The target was a putative monooxygenase from Paracoccaceae, possibly a single domain of it.

Target sequence: MALTILAQVRAVSGTEDQTRAEMTKLLAPTRAEAGCLFYDFYADNNDPCLFLFFEEWESRAHLEAHLQSPHLQACRAATADLGLTWVVNELSKVE

Starting antibody Fv, numbered sequentially along each chain: VH: QVQLQESGGGLVQPRGSLKLSCAASGFTFSDYSMNWVRQAPGKGLEWVARIRKKLLNYATYYADSVRDRFTISRDDSQSMLYLQMNNLKTEDTGIYYCVRENKLGAMAYWGQGTTLTVSS VL: DIQLTQSPSSLAVSAGEKVTMNCKSSQNLDPSYFAVIKLAWYRQKPGQSPKLLIYWASNRASGVPDRFTGSGSGTDFTLTISSVQAEDLAVYYCKQSSKGNTFGGGTKLEIK

Folding the sequences together gives this model.
């Protein structure tokens, strides 16, 4: 069944613009992937170092393919040395 | 070409102090995080301390075995990495390597090491 | 703290043979979502400084020959040398950086 993901990424102070620029590069190629239902990127209005991805995938297999995609691997390499931290939740909608 | 040259090792009595230095060349020093890694005689590798690059606000990290006794620091204008070691113990004896991370965060470039001996 | 246990502690093989050595972590190193497996392999030849061979469990560092392959996930990781050469005489260390930094105890490879 569909997977809903909320992924929070926190940048180190001073790296937020670079983090935003690199994460923004994911949007177009991810939205073009098979099984990507939506893939949206947000900046927190109060904390300039906090960003969130809100995403939905048709299946776990589609999410796993995304995690191995060339554009995700490129983003990992480009941001490997920025000290990013992540909190990721897999979610079920509550009525 | 990346070069790392450690210096300042020697013989020190227990509870003594010593400061190690590492001269770096061949790259923009402020762009890279740096580490000290040590190796006791005939033993394996042990990570000692890390200092992040300028972009990451020079944050520092220490192994539990050296916390509060050792201080890692850097001088980007001189391309120097330092390790101030206080209250030295015999178990601190070994070769100390200056290590530069690559841009993927791995310990890719190692110096030749400098030897510290802590003995009565 | 995360402990890494390497096995075997030593082994001897003939040139041209395939070698497999293991690194077991006391805690799961599997990444979630964006993160990478922070498991690396280093080679230390006699009298020399360590050299990075593998990062992120399976990626070869620049200049490392294709005969070196890293694999594994979770708690179990493997370094394989597909055709051992005389120059591969060394101690091999795994290292994790998921929580702190920890090296394994090493595997000594000898060539008969």
């Amino acid at each position: 069944m569909a997977l809903t993901i909320l992924a929070q990424v926190r940048a180190v102070s001073g790296t937020e613009d670079q983090t935003r620029a690199e994460m923004t590069k994911l949007l177009a190629p991810t939205r073009a992937e098979a099984g990507c239902l939506f893939y949206d990127f947000y900046a927190d209005n109060n904390d300039p170092c906090l960003f969130l991805f809100f995403e939905e995938w048709e299946s776990r297999a589609h999410l796993e393919a995304h995690l191995q995609s060339p554009h995700l691997q490129a983003c990992r390499a480009a941001t490997a040395d920025l000290g990013l931290t992540w909190v990721v939740n897999e979610l079920s909608k509550v009525e | 070409q990346v070069q790392l040259q450690e210096s300042g090792g020697g013989l020190v009595q227990p509870r003594g102090s010593l400061k190690l230095s590492c001269a770096a060349s061949g790259f923009t020093f402020s762009d890279y995080s740096m580490n000290w890694v040590r190796q006791a005689p005939g033993k394996g590798l042990e990570w000692v301390a890390r200092i992040r690059k300028k972009l990451l606000n020079y944050a520092t990290y220490y192994a539990d075995s050296v916390r509060d006794r050792f201080t890692i620091s850097r001088d980007d204008s001189q391309s120097m990495l330092y390790l101030q070691m206080n209250n030295l113990k015999t178990e601190d004896t070994g070769i100390y390597y200056c290590v530069r991370e690559n841009k993927l965060g791995a310990m890719a470039y190692w110096g030749q090491g400098t030897t510290l001996t802590v003995s009565s | 703290d995360i402990q890494l246990t390497q096995s075997p502690s030593s082994l001897a093989v003939s040139a041209g043979e395939k070698v497999t050595m293991n690194c077991k972590s006391s805690q799961n190193l599997d990444p979630s979502y964006f993160a990478v497996i922070k498991l690396a392999w280093y080679r230390q030849k006699p009298g020399q400084s360590p050299k990075l061979l593998i990062y992120w469990a399976s990626n070869r560092a620049s200049g490392v020959p294709d005969r070196f392959t890293g694999s594994g996930s979770g708690t179990d990781f493997t370094l394989t040398i597909s055709s051992v050469q005389a120059e591969d005489l060394a101690v091999y260390y795994c290292k994790q950086s998921s929580k702190g930094n920890t090296f394994g105890g090493g595997t000594k490879l000898e060539i008969k």

All structures and outcomes below came from a structural model and are plausible predictions, unconfirmed by measurement.

The first candidate combined heavy-chain N57L in CDR-H2 with light-chain W56L in CDR-L2. The asparagine had grazed target V12 and S13, and the tryptophan had rested against target R76 and A80. Predicted affinity was far lower than for the starting design, which remained the current lead. The complex could not be modelled reliably. Losing the broad ring may have cost support along the target helix, but neither substitution was tested alone.

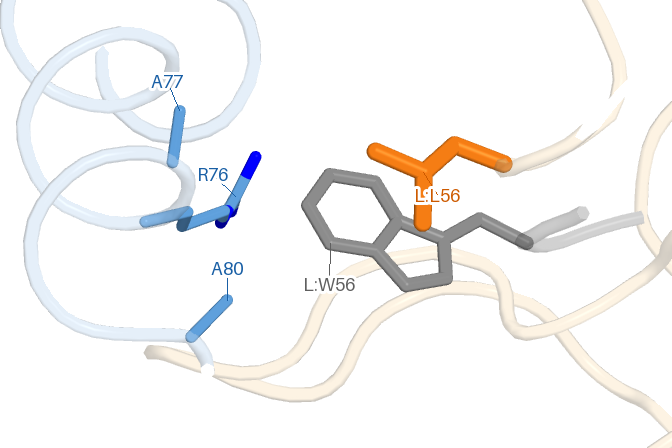
Light-chain W56L beside target R76, A77 and A80, with the old side chain gray, the new one orange and target residues blue. Dashes in these pictures mark polar contacts in a single prediction; the discussion ignores those that don't recur across predictions.

Light-chain F34M changed a CDR-L1 residue that sat among target M23, L72, C75, R76 and W86 and made a backbone hydrogen bond to R76. The candidate came out level in the prediction and was not kept. Methionine preserved all of this except the M23 contact, suggesting that a flexible hydrophobic chain could stand in for the ring here.

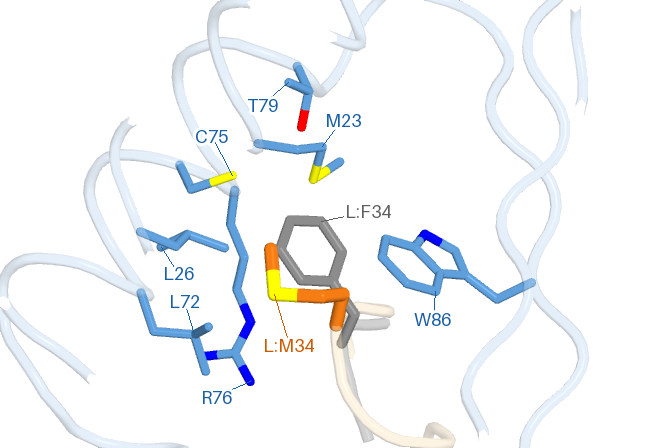
Light-chain F34M with target M23, L72, C75, R76 and W86.

Light-chain Y33F and F34W altered that same pocket residue and its neighbor. The tyrosine had touched target I5, A7, E55, L67, W86 and V88, with a hydrogen bond to E55 and a backbone one to R76. Predicted affinity was lower. Tryptophan kept the contacts of position 34, whereas F33 lost its hydrogen bonds and its packing with target E55 and W86. The missing hydroxyl may have mattered, though the larger ring next door could also have been responsible.

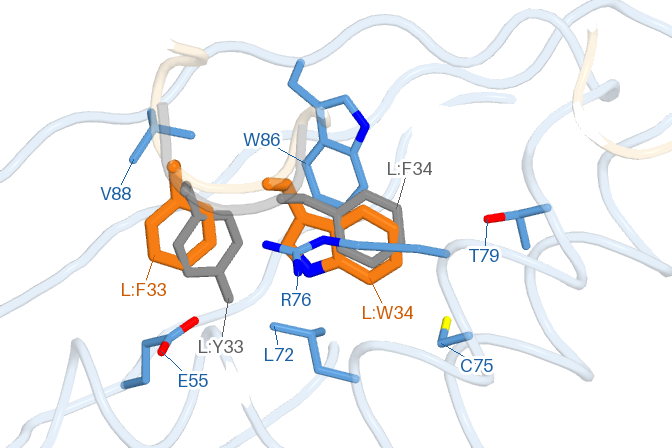
Light-chain Y33F and F34W with target E55, L72, R76, W86 and V88.

In CDR-H3, heavy-chain L104T replaced a leucine lying against target A77 and A80. Predicted affinity hardly moved, and the lead stayed. Threonine made no lasting contact. Light-chain F34 gained target V9 and F53, and light-chain A35 reached target W86, while light-chain Y33 and heavy-chain K53 lost some packing. These shifts may have balanced out.

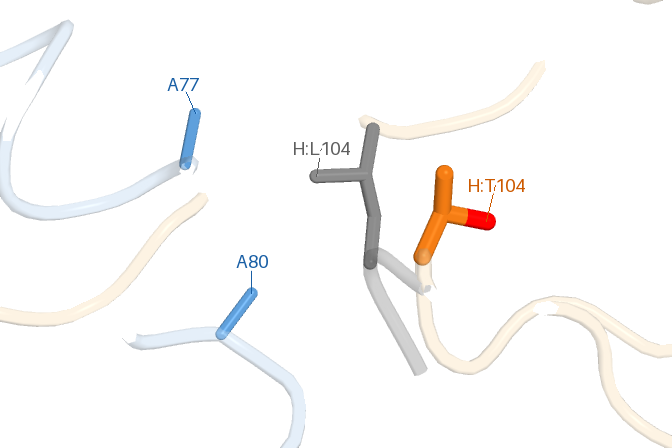
Heavy-chain L104T near target A77 and A80.

Light-chain F34L put a branched aliphatic side chain into the pocket around target M23, L72 and W86. It tied with the current lead in the prediction and was set aside. Leucine lost its packing and backbone bond with target R76 but reached L26, and light-chain Y33 gained a hydrogen bond to target H66, which perhaps compensated.

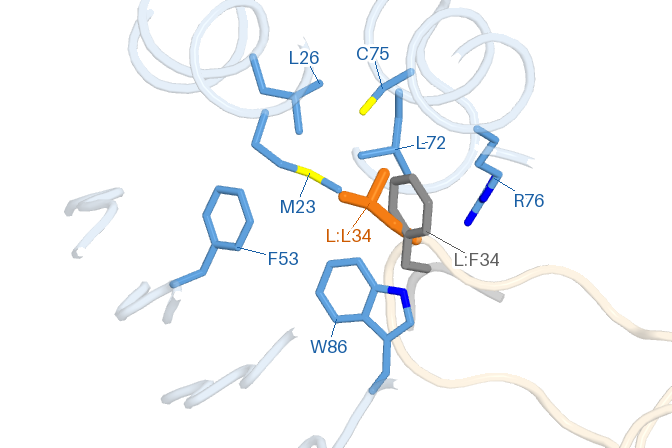
Light-chain F34L with target M23, L26, L72, R76 and W86.

Heavy-chain D31Y in CDR-H1 was paired with heavy-chain L55R in CDR-H2. The aspartate had only brushed target D81, and the leucine had leaned on target T15. This candidate came out behind in the prediction. Tyrosine found no stable partner, while arginine kept target T15 and hydrogen-bonded to Q18. Heavy-chain R52 lost its salt bridge to target D81, a possible cost, although the like-charged heavy-chain E101 was no longer close to D81 either.

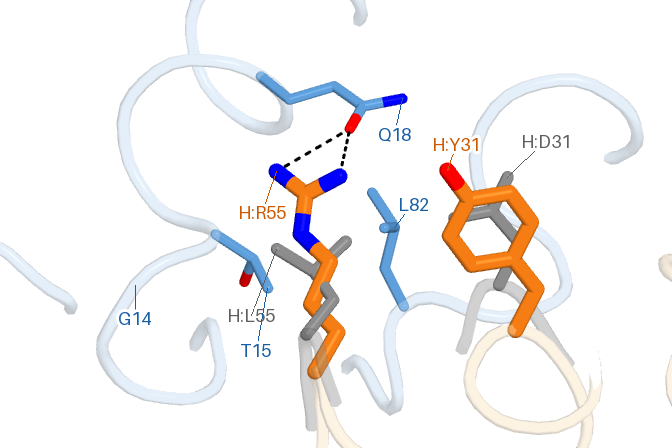
Heavy-chain L55R and D31Y, with target G14, T15, Q18 and L82.

Heavy-chain N57D added a negative charge at the loose contact with target V12 and S13, and light-chain V36L enlarged a CDR-L1 residue touching target R76. The pair had lower predicted affinity. Aspartate made no consistent contact, and leucine still met only R76. The charge or the added bulk may have been unfavorable, but the contacts did not settle which.

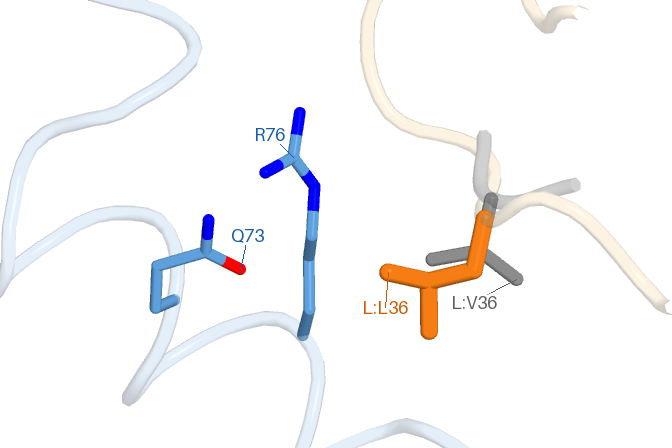
Light-chain V36L near target Q73 and R76.

Light-chain S32Y changed a CDR-L1 serine that had no regular contact with the target. Predicted affinity was higher, and this candidate became the current lead. The tyrosine lay against target V88 and E90 and hydrogen-bonded to E90. It probably suited this strand because its ring could cover the valine while its hydroxyl paired with the carboxylate.

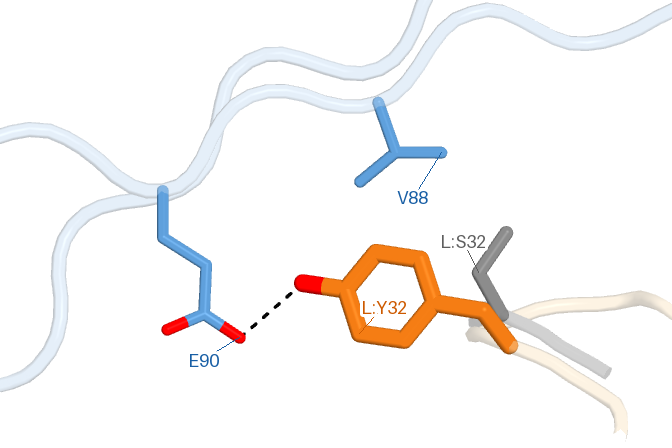
Light-chain S32Y with target V88 and E90.

Light-chain K99N removed a positive charge from a CDR-L3 position that did not engage the target. The prediction was essentially unchanged, so the lead was retained. Asparagine also stayed clear of the target, which likely explained the indifference.

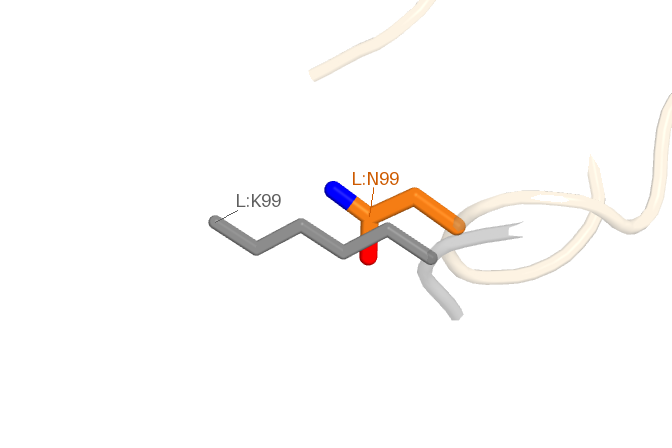
Light-chain K99N, with no target residue close enough to draw.

Light-chain F34W was next tried alone on the current lead, where phenylalanine still met target M23, L72, C75, R76 and W86. It came out far behind in the prediction. Tryptophan kept the backbone bond to target R76 but packed only with L72 and W86, and light-chain Y33 traded target W86 for I5. The indole was probably too bulky to sit comfortably in the pocket, which may also have contributed to the earlier result with Y33F.

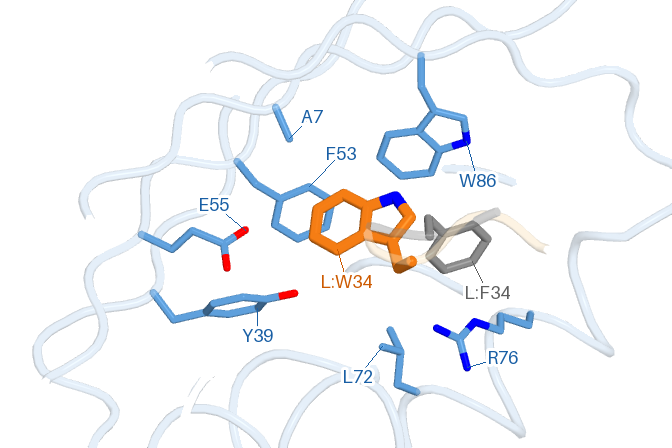
Light-chain F34W with target Y39, F53, E55, L72, R76 and W86.

Heavy-chain A106N altered a CDR-H3 alanine with no persistent target contact. Predicted affinity stayed about the same, and the substitution was dropped. The amide found no target partner, so it apparently had little to add.

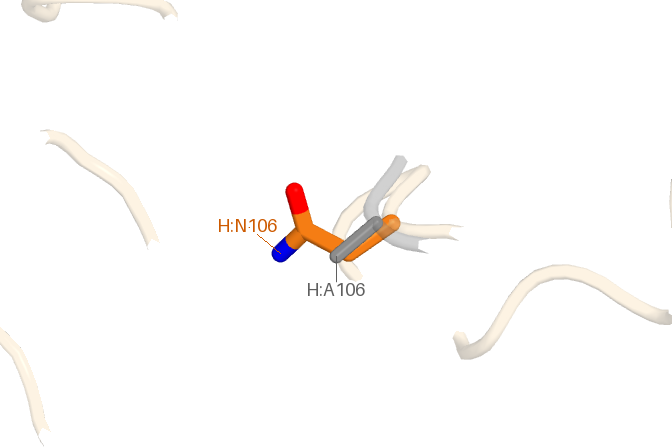
Heavy-chain A106N, with no target residue near enough to show.

Heavy-chain L56F enlarged a CDR-H2 residue resting on target V12 and L82. The prediction put it on a par with the current lead, which stayed. The ring added target G83, and heavy-chain L55 reached target V12. However, heavy-chain K53 lost its packing with target D81, and light-chain Y32 its hydrogen bond to target E90, perhaps cancelling the gains.

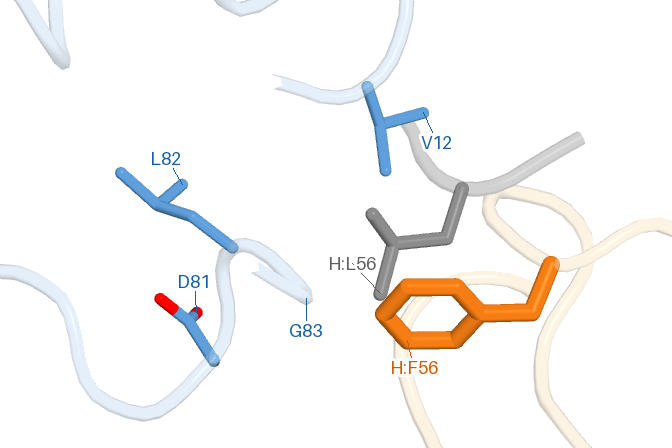
Heavy-chain L56F with target V12, D81, L82 and G83.

Heavy-chain N57H came together with heavy-chain G105A in CDR-H3. The asparagine had skimmed target V12 and S13, and the glycine had made no steady contact. The candidate came out ahead in the prediction, and both substitutions were carried forward. Histidine hydrogen-bonded to the backbone of target S13, and alanine lightly touched target A80 and D81. The new bond could have anchored CDR-H2 and the methyl group could have steadied CDR-H3, but their contributions were not separated.

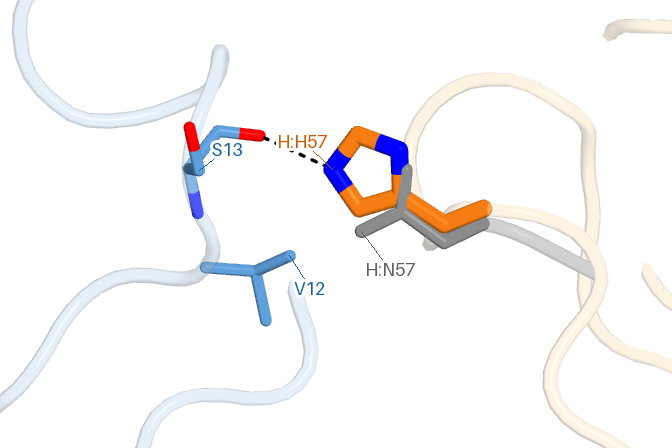
Heavy-chain N57H with target V12 and S13.

Heavy-chain L104Y and light-chain F34W introduced larger aromatics at the contact with target A77 and A80 and in the pocket beside target W86, respectively. Predicted affinity was lower than for the current lead. Tyrosine kept only target A77. Tryptophan retained the pocket contacts, but light-chain Y33 lost its backbone bond to target R76, and light-chain W56 lost target A77. Crowding by the indole again seemed plausible, though the tyrosine may have contributed.

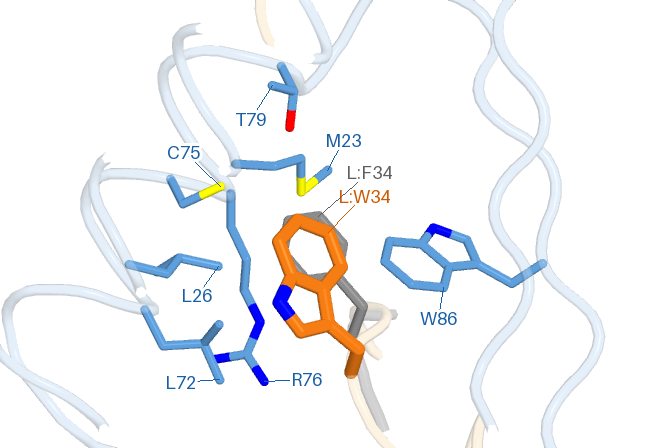
Light-chain F34W with target M23, L72, C75, R76 and W86.

Light-chain P31G replaced a CDR-L1 proline that made no sustained contact with the target. With higher predicted affinity, this candidate became the current lead. Glycine made no contact either, so contacts did not explain the gain. A freer backbone may have helped seat the aromatic residues that follow it in the loop.

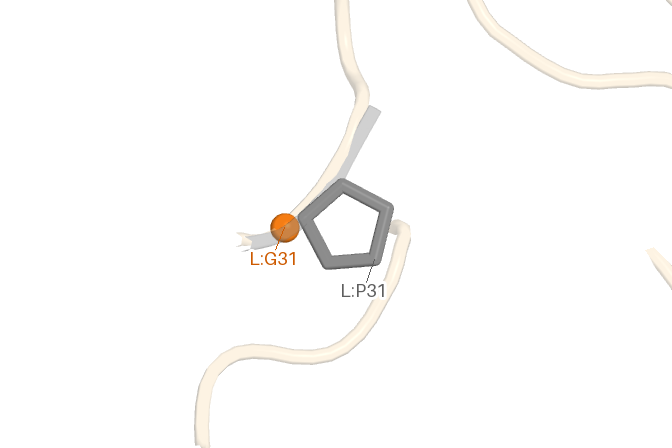
Light-chain P31G, with no target residue within drawing range.

Light-chain F34L was then applied to this lead, whose phenylalanine touched target M23, L72, C75, R76 and W86. Predicted affinity was far lower, and the substitution was not kept. Leucine held the other pocket contacts but lost its packing and backbone bond with target R76. The same losses had been tolerated in the starting design, so they could not fully explain the drop. This time no compensating contacts appeared, and the altered loop may have depended more on the ring.

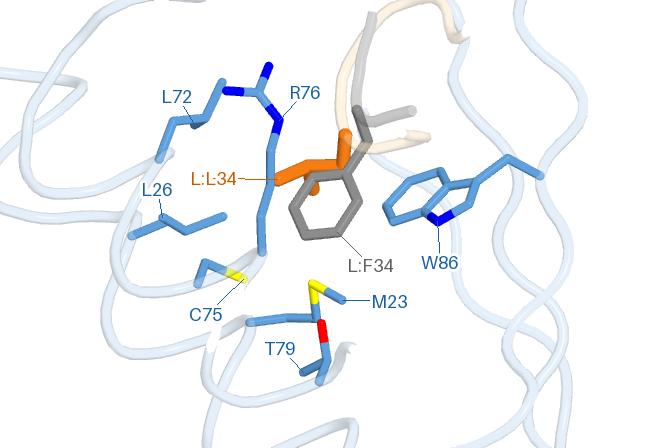
Light-chain F34L with target M23, L26, L72, C75, R76 and W86.

The best design carried light-chain P31G and S32Y and heavy-chain N57H and G105A. Its interface was modelled with confidence, and its predicted affinity was far higher than at the start.

Final sequence: VH: QVQLQESGGGLVQPRGSLKLSCAASGFTFSDYSMNWVRQAPGKGLEWVARIRKKLLHYATYYADSVRDRFTISRDDSQSMLYLQMNNLKTEDTGIYYCVRENKLAAMAYWGQGTTLTVSS VL: DIQLTQSPSSLAVSAGEKVTMNCKSSQNLDGYYFAVIKLAWYRQKPGQSPKLLIYWASNRASGVPDRFTGSGSGTDFTLTISSVQAEDLAVYYCKQSSKGNTFGGGTKLEIK

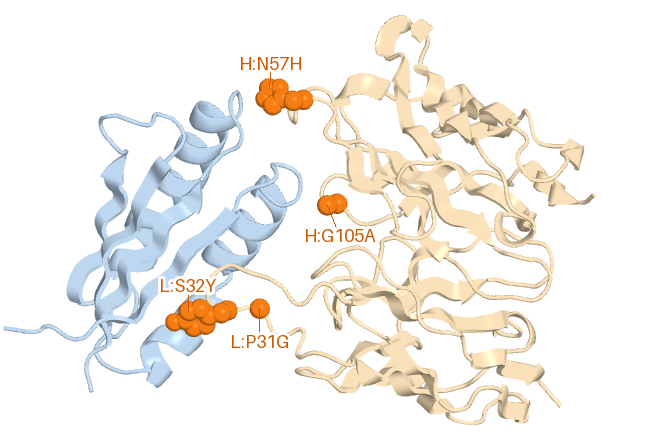
The final complex, with the target pale blue, the binder pale orange and the side chains that differ from the start as orange spheres.

The predictions favored an interface built on the aromatic residues of CDR-L1, preceded by glycine at light-chain 31. Light-chain Y32 and Y33 offered rings to target V88 and hydrogen bonds to target E90 and E55, respectively. Phenylalanine was the most dependable occupant of light-chain 34, in the pocket formed by target M23, L72, C75, R76 and W86. Light-chain V36 and W56 supported target R76, with W56 also covering target A77 and A80.

On the heavy chain, the favored arrangement had K53 in a salt bridge with target D81, L55 against target T15, and leucine or phenylalanine at 56 against target V12 and L82. H57, bonded to the backbone of target S13, and the small A105 were favored as a pair, while heavy-chain 104 accepted leucine or threonine.

The predictions argued most clearly against tryptophan at light-chain 34, and against leucine there in the improved design. Light-chain Y33F, V36L and W56L and heavy-chain D31Y, L55R, N57L, N57D and L104Y appeared only in unfavorable pairs, so the case against each was less certain.